Design review of a minibinder for halobacterial TATA-box-binding protein

The starting design is a 63-residue minibinder, two helices joined by a long acidic loop, that lies across the strands of TATA-box-binding protein from Halobacteria. All structures and outcomes here are computed, with no affinity measured.

Target sequence: MTDVELANIVGILDFHRELNLEAVAELLESSSVVSEVNYSPEENHWLQTRFRFNEGSKYVAFYRSGTCALVGCSSFEQLNQLVELVENAMEPVIRDTPSLDIKNLVCVGELSQKLNLTHLAIAAGLEHVEYEPEQFPGLIYRGNESDPVFLVFASGKVVITGATSRKEANQSFQDFTEKLVELGLRD

Starting binder sequence: MRRRRRARRQRRRLLRLARESVRPVVESDDDDDDDDDDEELGIDPEVVREVYDVLAAAIRRAR

Backbone model:
């Protein structure tokens, strides 16, 4: 049993004050670490930006309420580096230390064996499963509404989304693996 | 024609999953574009697209 691999982290950085998005846009347009700034308040109420990051960029959306969404990092090390870039660029408007909250992880796990998805759909209960292989090759498994969602493939790979910590994602993957054993679908 | 219909259905399922994955960040269930005075902001399609692209890439690797 191996840990899941992180593929994406959605975080919210809270500046603990309201933001004037026009002023933030002007500030970030002058920043050497920001490659794109788009504020079209007639179309939407958030400020869209991209921060230079390694060989590419990362999307950061700012909200008038005083938060920004950070998406696209595939490790907490990357996320912490991006947070530092955003905090440095936003320094003129920071009054209190911003706080980071993790809102979603997308993870990949491997069961290391192939699965019969039709048998899984029947055994897990049709109220928990969406499986229409003519439309989507994976099986979508949902436990409770608050649980992570699993996209399960016949290869034995799974995509797990909805967890808010690596520990939760790993535990959910272990629980799912154990359920497959209980159902006779895995060794 | 059948390929286009399958691709549209797959895209629609992935978009739904991407929106669900970012619901704590974006405006939720009501839909839609005319909800400007909520403290939790409306759906940012670029946040959804970033998650969609990650899901799509992860799914290609998972097949």
């Amino acid at each position: 049993m191996t840990d899941v691999e992180l593929a994406n982290i959605v975080g919210i950085l809270d500046f603990h004050r309201e933001l004037n998005l026009e002023a933030v846009a002007e500030l970030l347009e002058s920043s050497s670490v920001v490659s794109e700034v788009n504020y079209s308040p007639e179309e939407n109420h958030w400020l869209q930006t991209r921060f230079r990051f390694n060989e590419g960029s990362k999307y950061v959306a700012f909200y008038r309420s005083g938060t920004c969404a950070l998406v696209g990092c595939s490790s907490f090390e990357q996320l912490n580096q991006l947070v530092e870039l955003v905090e440095n660029a936003m320094e003129p408007v920071i009054r209190d230390t911003p706080s980071l909250d993790i809102k979603n992880l997308v993870c990949v796990g491997e069961l290391s064996q192939k699965l019969n998805l039709t048998h899984l759909a029947i055994a897990a209960g049709l109220e928990h499963v969406e499986y229409e292989p003519e439309q989507f090759p994976g099986l979508i498994y949902r436990g409770n509404e608050s649980d992570p969602v699993f996209l399960v493939f016949a290869s034995g790979k799974v995509v797990i989304t909805g967890a808010t910590s690596r520990k939760e994602a790993n535990q959910s993957f272990q629980d799912f693996t154990e359920k497959l054993v209980e159902l006779g679908l895995r060794d | 024609m059948r390929r286009r219909r399958r691709a549209r259905r797959q895209r629609r399922r992935l978009l739904r999953l991407a929106r669900e994955s970012v619901r704590p960040v974006v405006e939720s269930d009501d839909d839609d574009d005319d909800d400007d005075d909520d403290e939790e902001l409306g759906i940012d399609p670029e946040v959804v697209r970033e998650v969609y692209d990650v899901l799509a890439a992860a799914i290609r690797r998972a097949r």

On the binder's first helix, Arg13, Arg16 and Glu20 form salt bridges with the target's Glu130, Glu132 and Arg142, while Leu14 and Leu17 rest on a nonpolar patch that includes target Phe136 and Leu151. The binder's Asp44, at the end of the loop, meets target Trp46 and Tyr59. The second helix then runs past target Val71, Asn8 and Val106 to Phe153. Each candidate is made from the best design so far, called the parent, and compared with it.

Candidate 1. Ala58 to Leu, in the second helix, is predicted to bind more tightly. Alanine hardly reaches the target's Val108 and Val159, whereas leucine packs against both and against target Ala7. The larger side chain probably fills an underused hydrophobic space on the strands. Leu58 is carried forward.

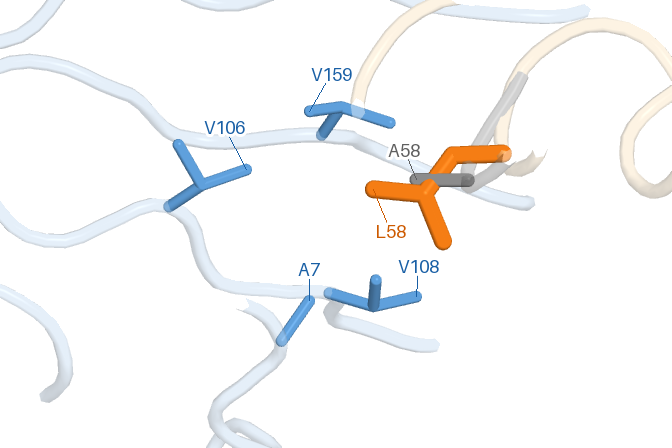
Ala58 to Leu beside target Ala7, Val108 and Val159, with the old side chain gray, the new one orange and target residues blue. Throughout, dashed lines are the polar contacts of just the one model drawn; a bond that most other predictions lack is treated as absent in the text.

Candidate 2. Leu14 to Ala with Arg16 to Tyr, both in the first helix, ranks worse. Leu14's packing on target Phe136 and Arg16's salt bridge to target Glu130 disappear, and neither replacement finds a steady partner. The binder's Arg13 also loses two polar contacts. Relieving Arg16's closeness to the like-charged target Arg142 apparently does not compensate, though the two mutations cannot be judged separately.

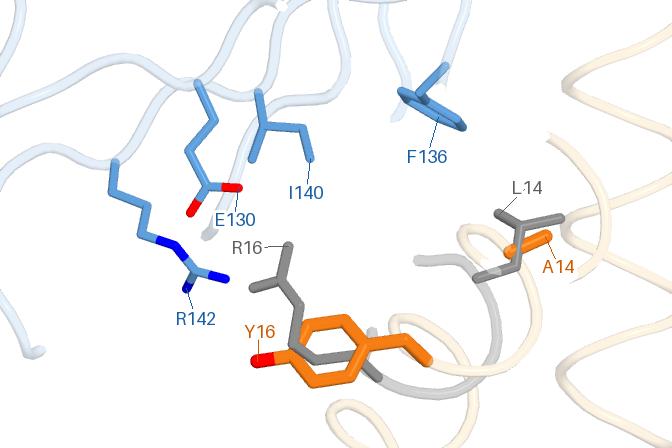
Leu14 to Ala and Arg16 to Tyr, with target Glu130, Phe136 and Arg142.

Candidate 3. Asp44 to Trp, just before the second helix, is computed to be unfavorable. In the parent, aspartate hydrogen-bonds to the target's Trp46, Gln48 and Tyr59 and lies against both rings. Tryptophan makes no lasting contact, and the binder's Glu46 loses its salt bridge to target Arg50. Despite its aromatic residues, this site seems to suit a small hydrogen-bond acceptor.

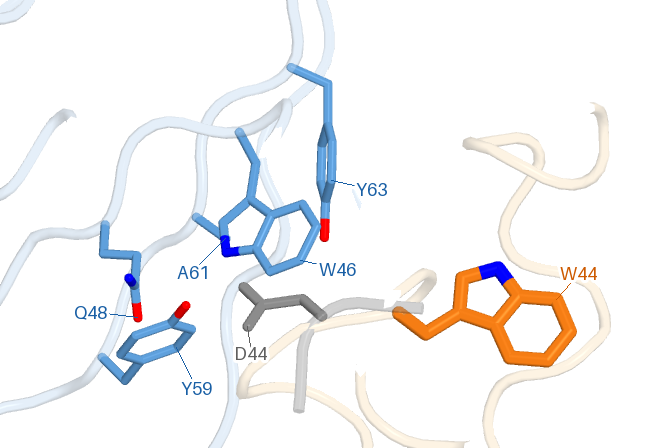
Asp44 to Trp near target Trp46, Gln48 and Tyr59.

Candidate 4. With Leu17 to Phe in the first helix, the design is predicted to bind more weakly. Leucine sits on target Leu151, and phenylalanine keeps that contact while adding target Val149 and Thr161. The extra contacts do not explain the result, although a rigid ring may fit less comfortably here.

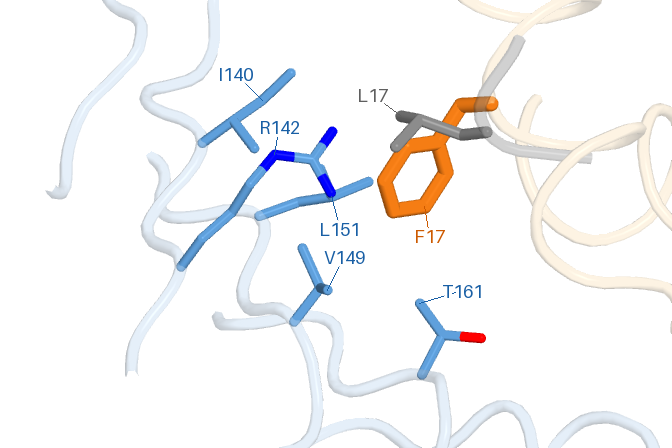
Leu17 to Phe among target Val149, Leu151 and Thr161.

Candidate 5. Arg61 to Ile, late in the second helix, leaves the ranking about the same. Either side chain only grazes target Lys157, which suggests that the position contributes little. The parent keeps its arginine.

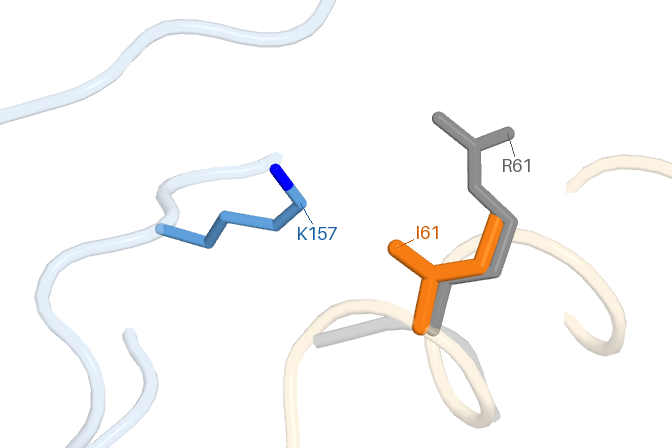
Arg61 to Ile beside target Lys157.

Candidate 6. Arg9 to Ala, in the first helix, ranks better. Both residues rest against target Gln135, so the contacts offer no clear reason. Arginine has no salt bridge to lose here, and alanine may help by favoring the helix and thinning a crowd of positive charges. This candidate becomes the parent.

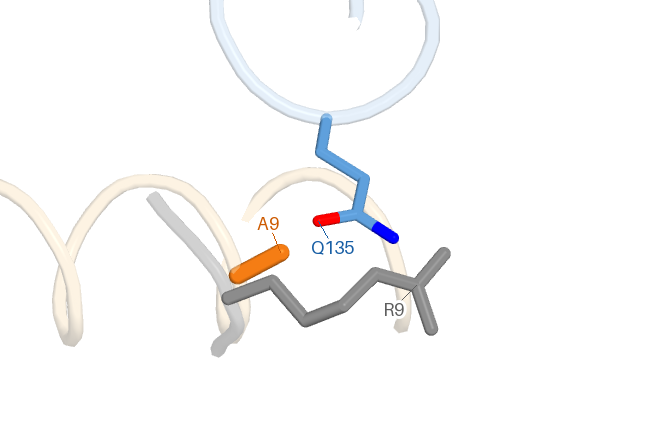
Arg9 to Ala next to target Gln135.

Candidate 7. Arg63 to Ile, at the binder's C-terminus, is computed to be about neutral. Isoleucine lies against target Pro137 as arginine does, so the contact appears not to need a charge. The mutation is not kept.

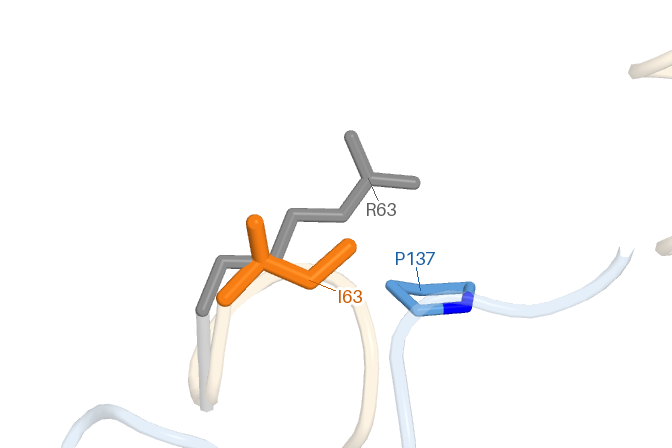
Arg63 to Ile next to target Pro137.

Candidate 8. Asp44 to Gly, in the loop, is predicted to bind worse. The hydrogen bonds to target Trp46, Gln48 and Tyr59 vanish, leaving only a glancing touch on Trp46, although the binder's Ile43 gains a backbone hydrogen bond to target Tyr63. Since both tryptophan and glycine rank below aspartate, the likely cause is loss of the carboxylate's interactions rather than size alone.

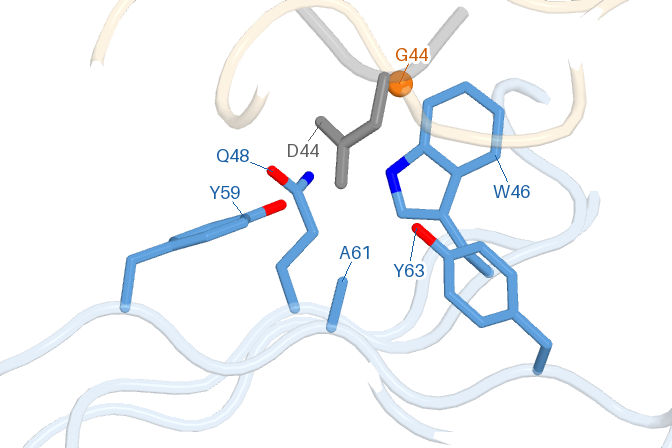
Asp44 to Gly near target Trp46, Gln48 and Tyr59.

Candidate 9. Ser21 to Thr, in the first helix, is computed to be favorable. Serine hydrogen-bonds to target Thr161, while threonine instead packs against target Asn104 and makes a backbone hydrogen bond with it. Further along the binder, Val25 gains contact with target Gly11 and Ala69, and Glu27 forms a backbone hydrogen bond with target His45. The added methyl group may seat this whole stretch more snugly. Thr21 joins the parent.

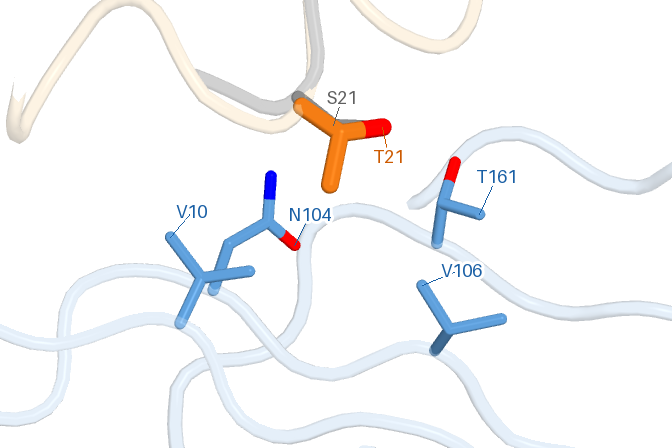
Ser21 to Thr with target Val10, Asn104 and Thr161.

Candidate 10. Glu27 to Val in the loop, together with Ala62 to Met in the second helix, is predicted to bind more weakly. Glutamate hydrogen-bonds to the target's His45, Ser65 and Thr67 and lies against its Tyr63, and valine keeps none of this. Methionine retains alanine's contacts and also reaches target Val108 and Val159. The lost polar network is a plausible cause, but methionine's own effect is unresolved.

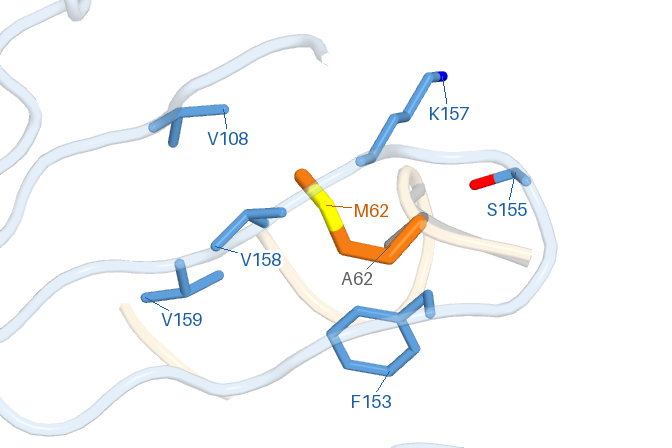
Ala62 to Met among target Val108, Phe153, Lys157 and Val159.

Candidate 11. Ile43 to Pro in the loop and Ile59 to Val in the second helix together rank worse. Position 43 only brushes target Trp46 either way, and valine packs on target Phe136 and Phe153 as isoleucine does. The losses lie elsewhere, where the binder's Pro24, Val25 and Glu27 each give up a contact. Proline may constrain the loop awkwardly, but the pair cannot establish that.

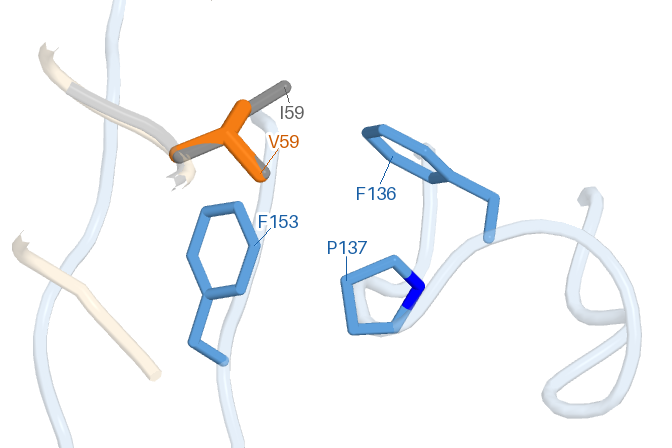
Ile59 to Val beside target Phe136, Pro137 and Phe153.

Candidate 12. For Val26 to Pro, early in the loop, binding is predicted to be far worse. Valine scarcely touches target Tyr63, and proline has no steady contact. Its neighbors change more, as Pro24 leaves target Lys103 and Val25 leaves target Val10 and Gly11. Proline restricts the backbone and removes an amide hydrogen, which probably disturbs the shape that holds them in place.

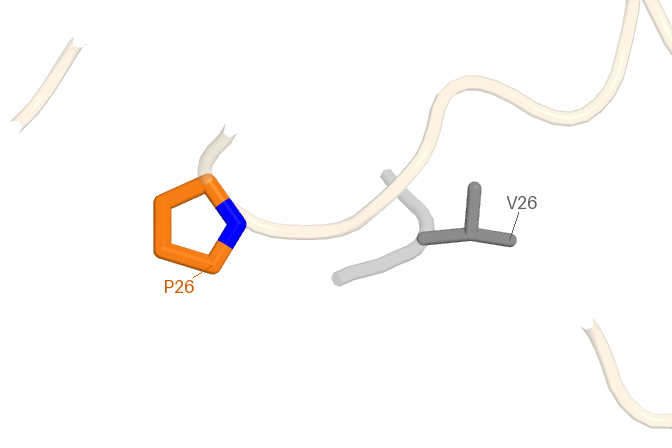
Val26 to Pro, with the old binder laid onto the new pose and no target residue near enough to draw.

Candidate 13. Val47 to Ile, early in the second helix, ranks about level with the parent. Both pack on target Tyr59 and Val71, so the extra carbon seems to be tolerated without finding a new partner. Valine stays.

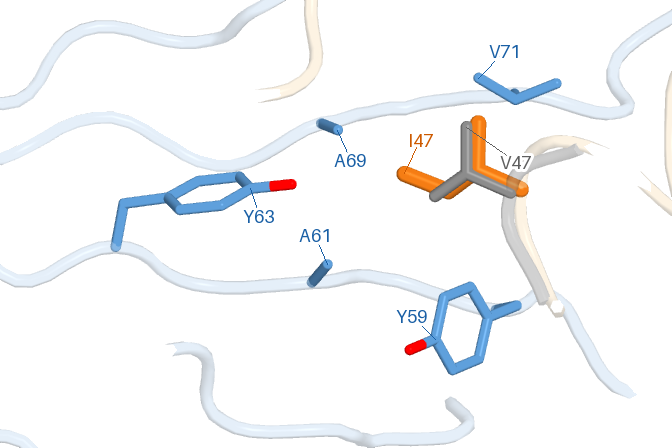
Val47 to Ile beside target Tyr59 and Val71.

Candidate 14. Ser28 to His in the loop, combined with Val54 to Ile in the second helix, is computed to be unfavorable. Serine's faint contact with target His45 goes, as does the neighboring Glu27's backbone hydrogen bond to it. Valine packs on target Ala7 and Asn8, but isoleucine keeps only Asn8. Either larger side chain could be responsible.

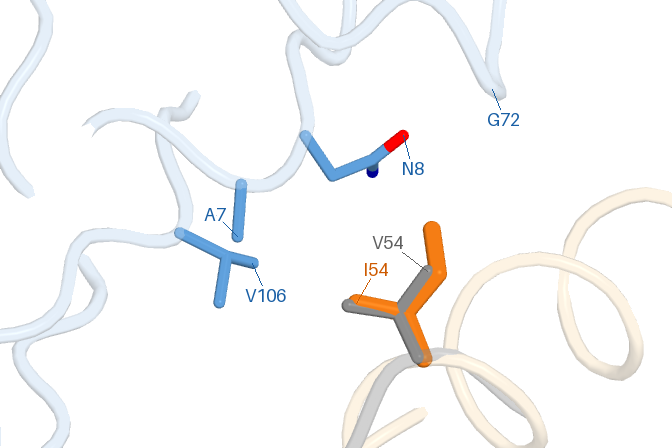
Val54 to Ile near target Ala7, Asn8 and Val106.

Candidate 15. Arg2 to Glu with Leu14 to Pro, both in the first helix, ranks far worse. Position 2 has no steady target contact in either form, and proline still touches target Phe136 as leucine does. However, the binder's Ala9, Val25 and Glu27 all lose contacts. A mid-helix proline breaks backbone hydrogen bonding and is the likelier cause, though it is not tested alone.

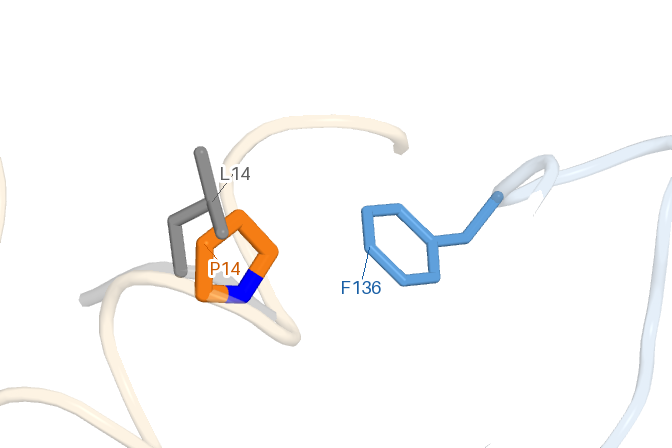
Leu14 to Pro against target Phe136.

Candidate 16. Arg13 to Tyr, in the first helix, leaves predicted binding essentially unchanged. Arginine forms salt bridges with target Glu130 and Glu132, hydrogen-bonds to Gln135 and rests on Phe136. Tyrosine hydrogen-bonds to Glu130 and packs against it and the target's Gln135, Phe136 and Ile140. Broader packing seems to offset the lost charge pairs. The parent retains arginine.

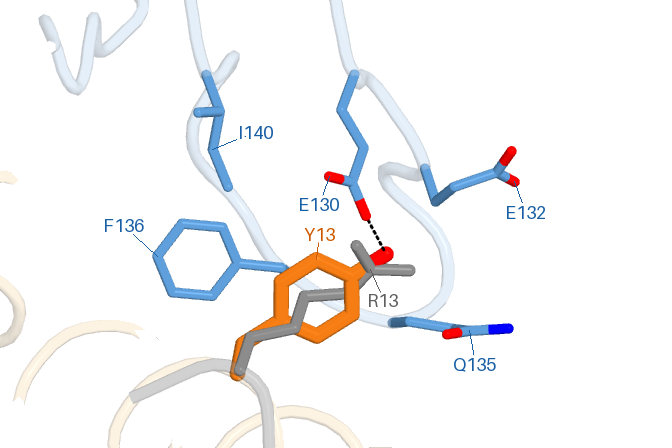
Arg13 to Tyr among target Glu130, Glu132, Gln135, Phe136 and Ile140.

Candidate 17. Val54 to Thr with Ile59 to Val, both in the second helix, is predicted to bind better. Threonine, similar in shape to valine, keeps the packing on target Ala7 and Asn8 and adds a hydrogen bond to Asn8. Val59 preserves the contacts with target Phe136 and Phe153. The new hydrogen bond is an appealing explanation, but Val59 appears only in pairs, here and in the lower-ranked candidate 11, so neither mutation can take sole credit. Both are carried forward.

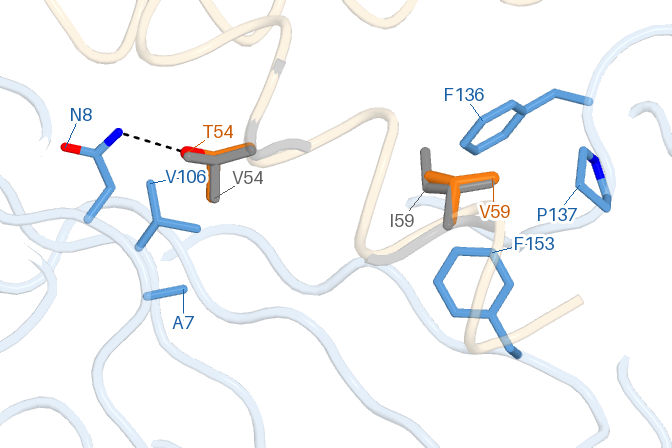
Val54 to Thr and Ile59 to Val, with target Ala7, Asn8, Phe136 and Phe153.

Candidate 18. Val47 to Ile, made on the new parent, again ranks about the same. Packing on target Tyr59 and Val71 persists, while the binder's Asp29 loses contact with target His45. The site appears to accept either branched side chain, and valine is retained.

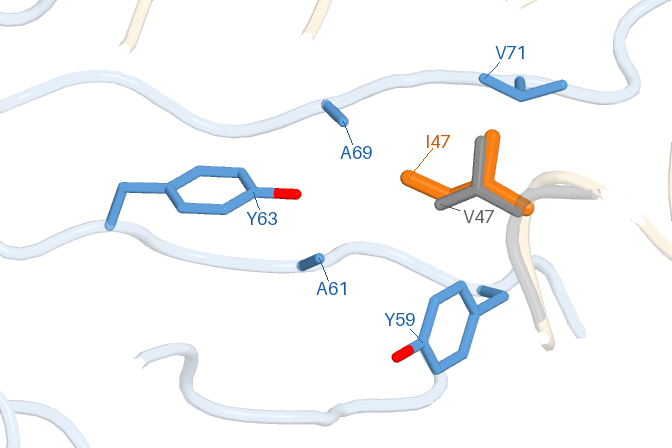
Val47 to Ile with target Tyr59, Ala69 and Val71.

The best design overall is candidate 17, carrying Arg9 to Ala, Ser21 to Thr, Val54 to Thr, Ala58 to Leu and Ile59 to Val. It is predicted to bind far better than the starting design, and its interface is modelled with confidence.

Final binder sequence: MRRRRRARAQRRRLLRLARETVRPVVESDDDDDDDDDDEELGIDPEVVREVYDTLAALVRRAR

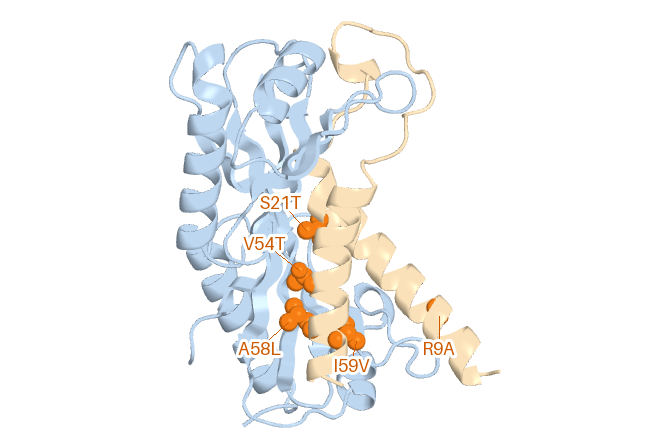
The final complex, with the target pale blue, the binder pale orange and side chains that differ from the start as orange spheres.

Against this target, the predictions favor moderately sized nonpolar side chains over the strands: leucine at binder position 58 for target Val108 and Val159, leucine rather than phenylalanine at 17 for target Leu151, and valine or isoleucine at 47 for target Tyr59 and Val71. The binder's Leu14 and Val59 cover target Phe136, and its Val25 sits among target Val10, Gly11 and Ile12. Threonine is favored at binder position 21, beside target Asn104, and, together with Val59, at 54, beside target Asn8.

Among the binder's polar contacts, the predictions most clearly favor keeping Asp44 for target Trp46 and Tyr59. Glu27 and Arg16 also look worth preserving, though that evidence comes from paired mutations. Binder position 13 accepts arginine or tyrosine, position 9 does better with alanine than arginine, and positions 61 and 63 tolerate isoleucine. The predictions weigh against bulk added merely to gain contacts, and most strongly against proline at binder position 26 and, probably, within the first helix at 14.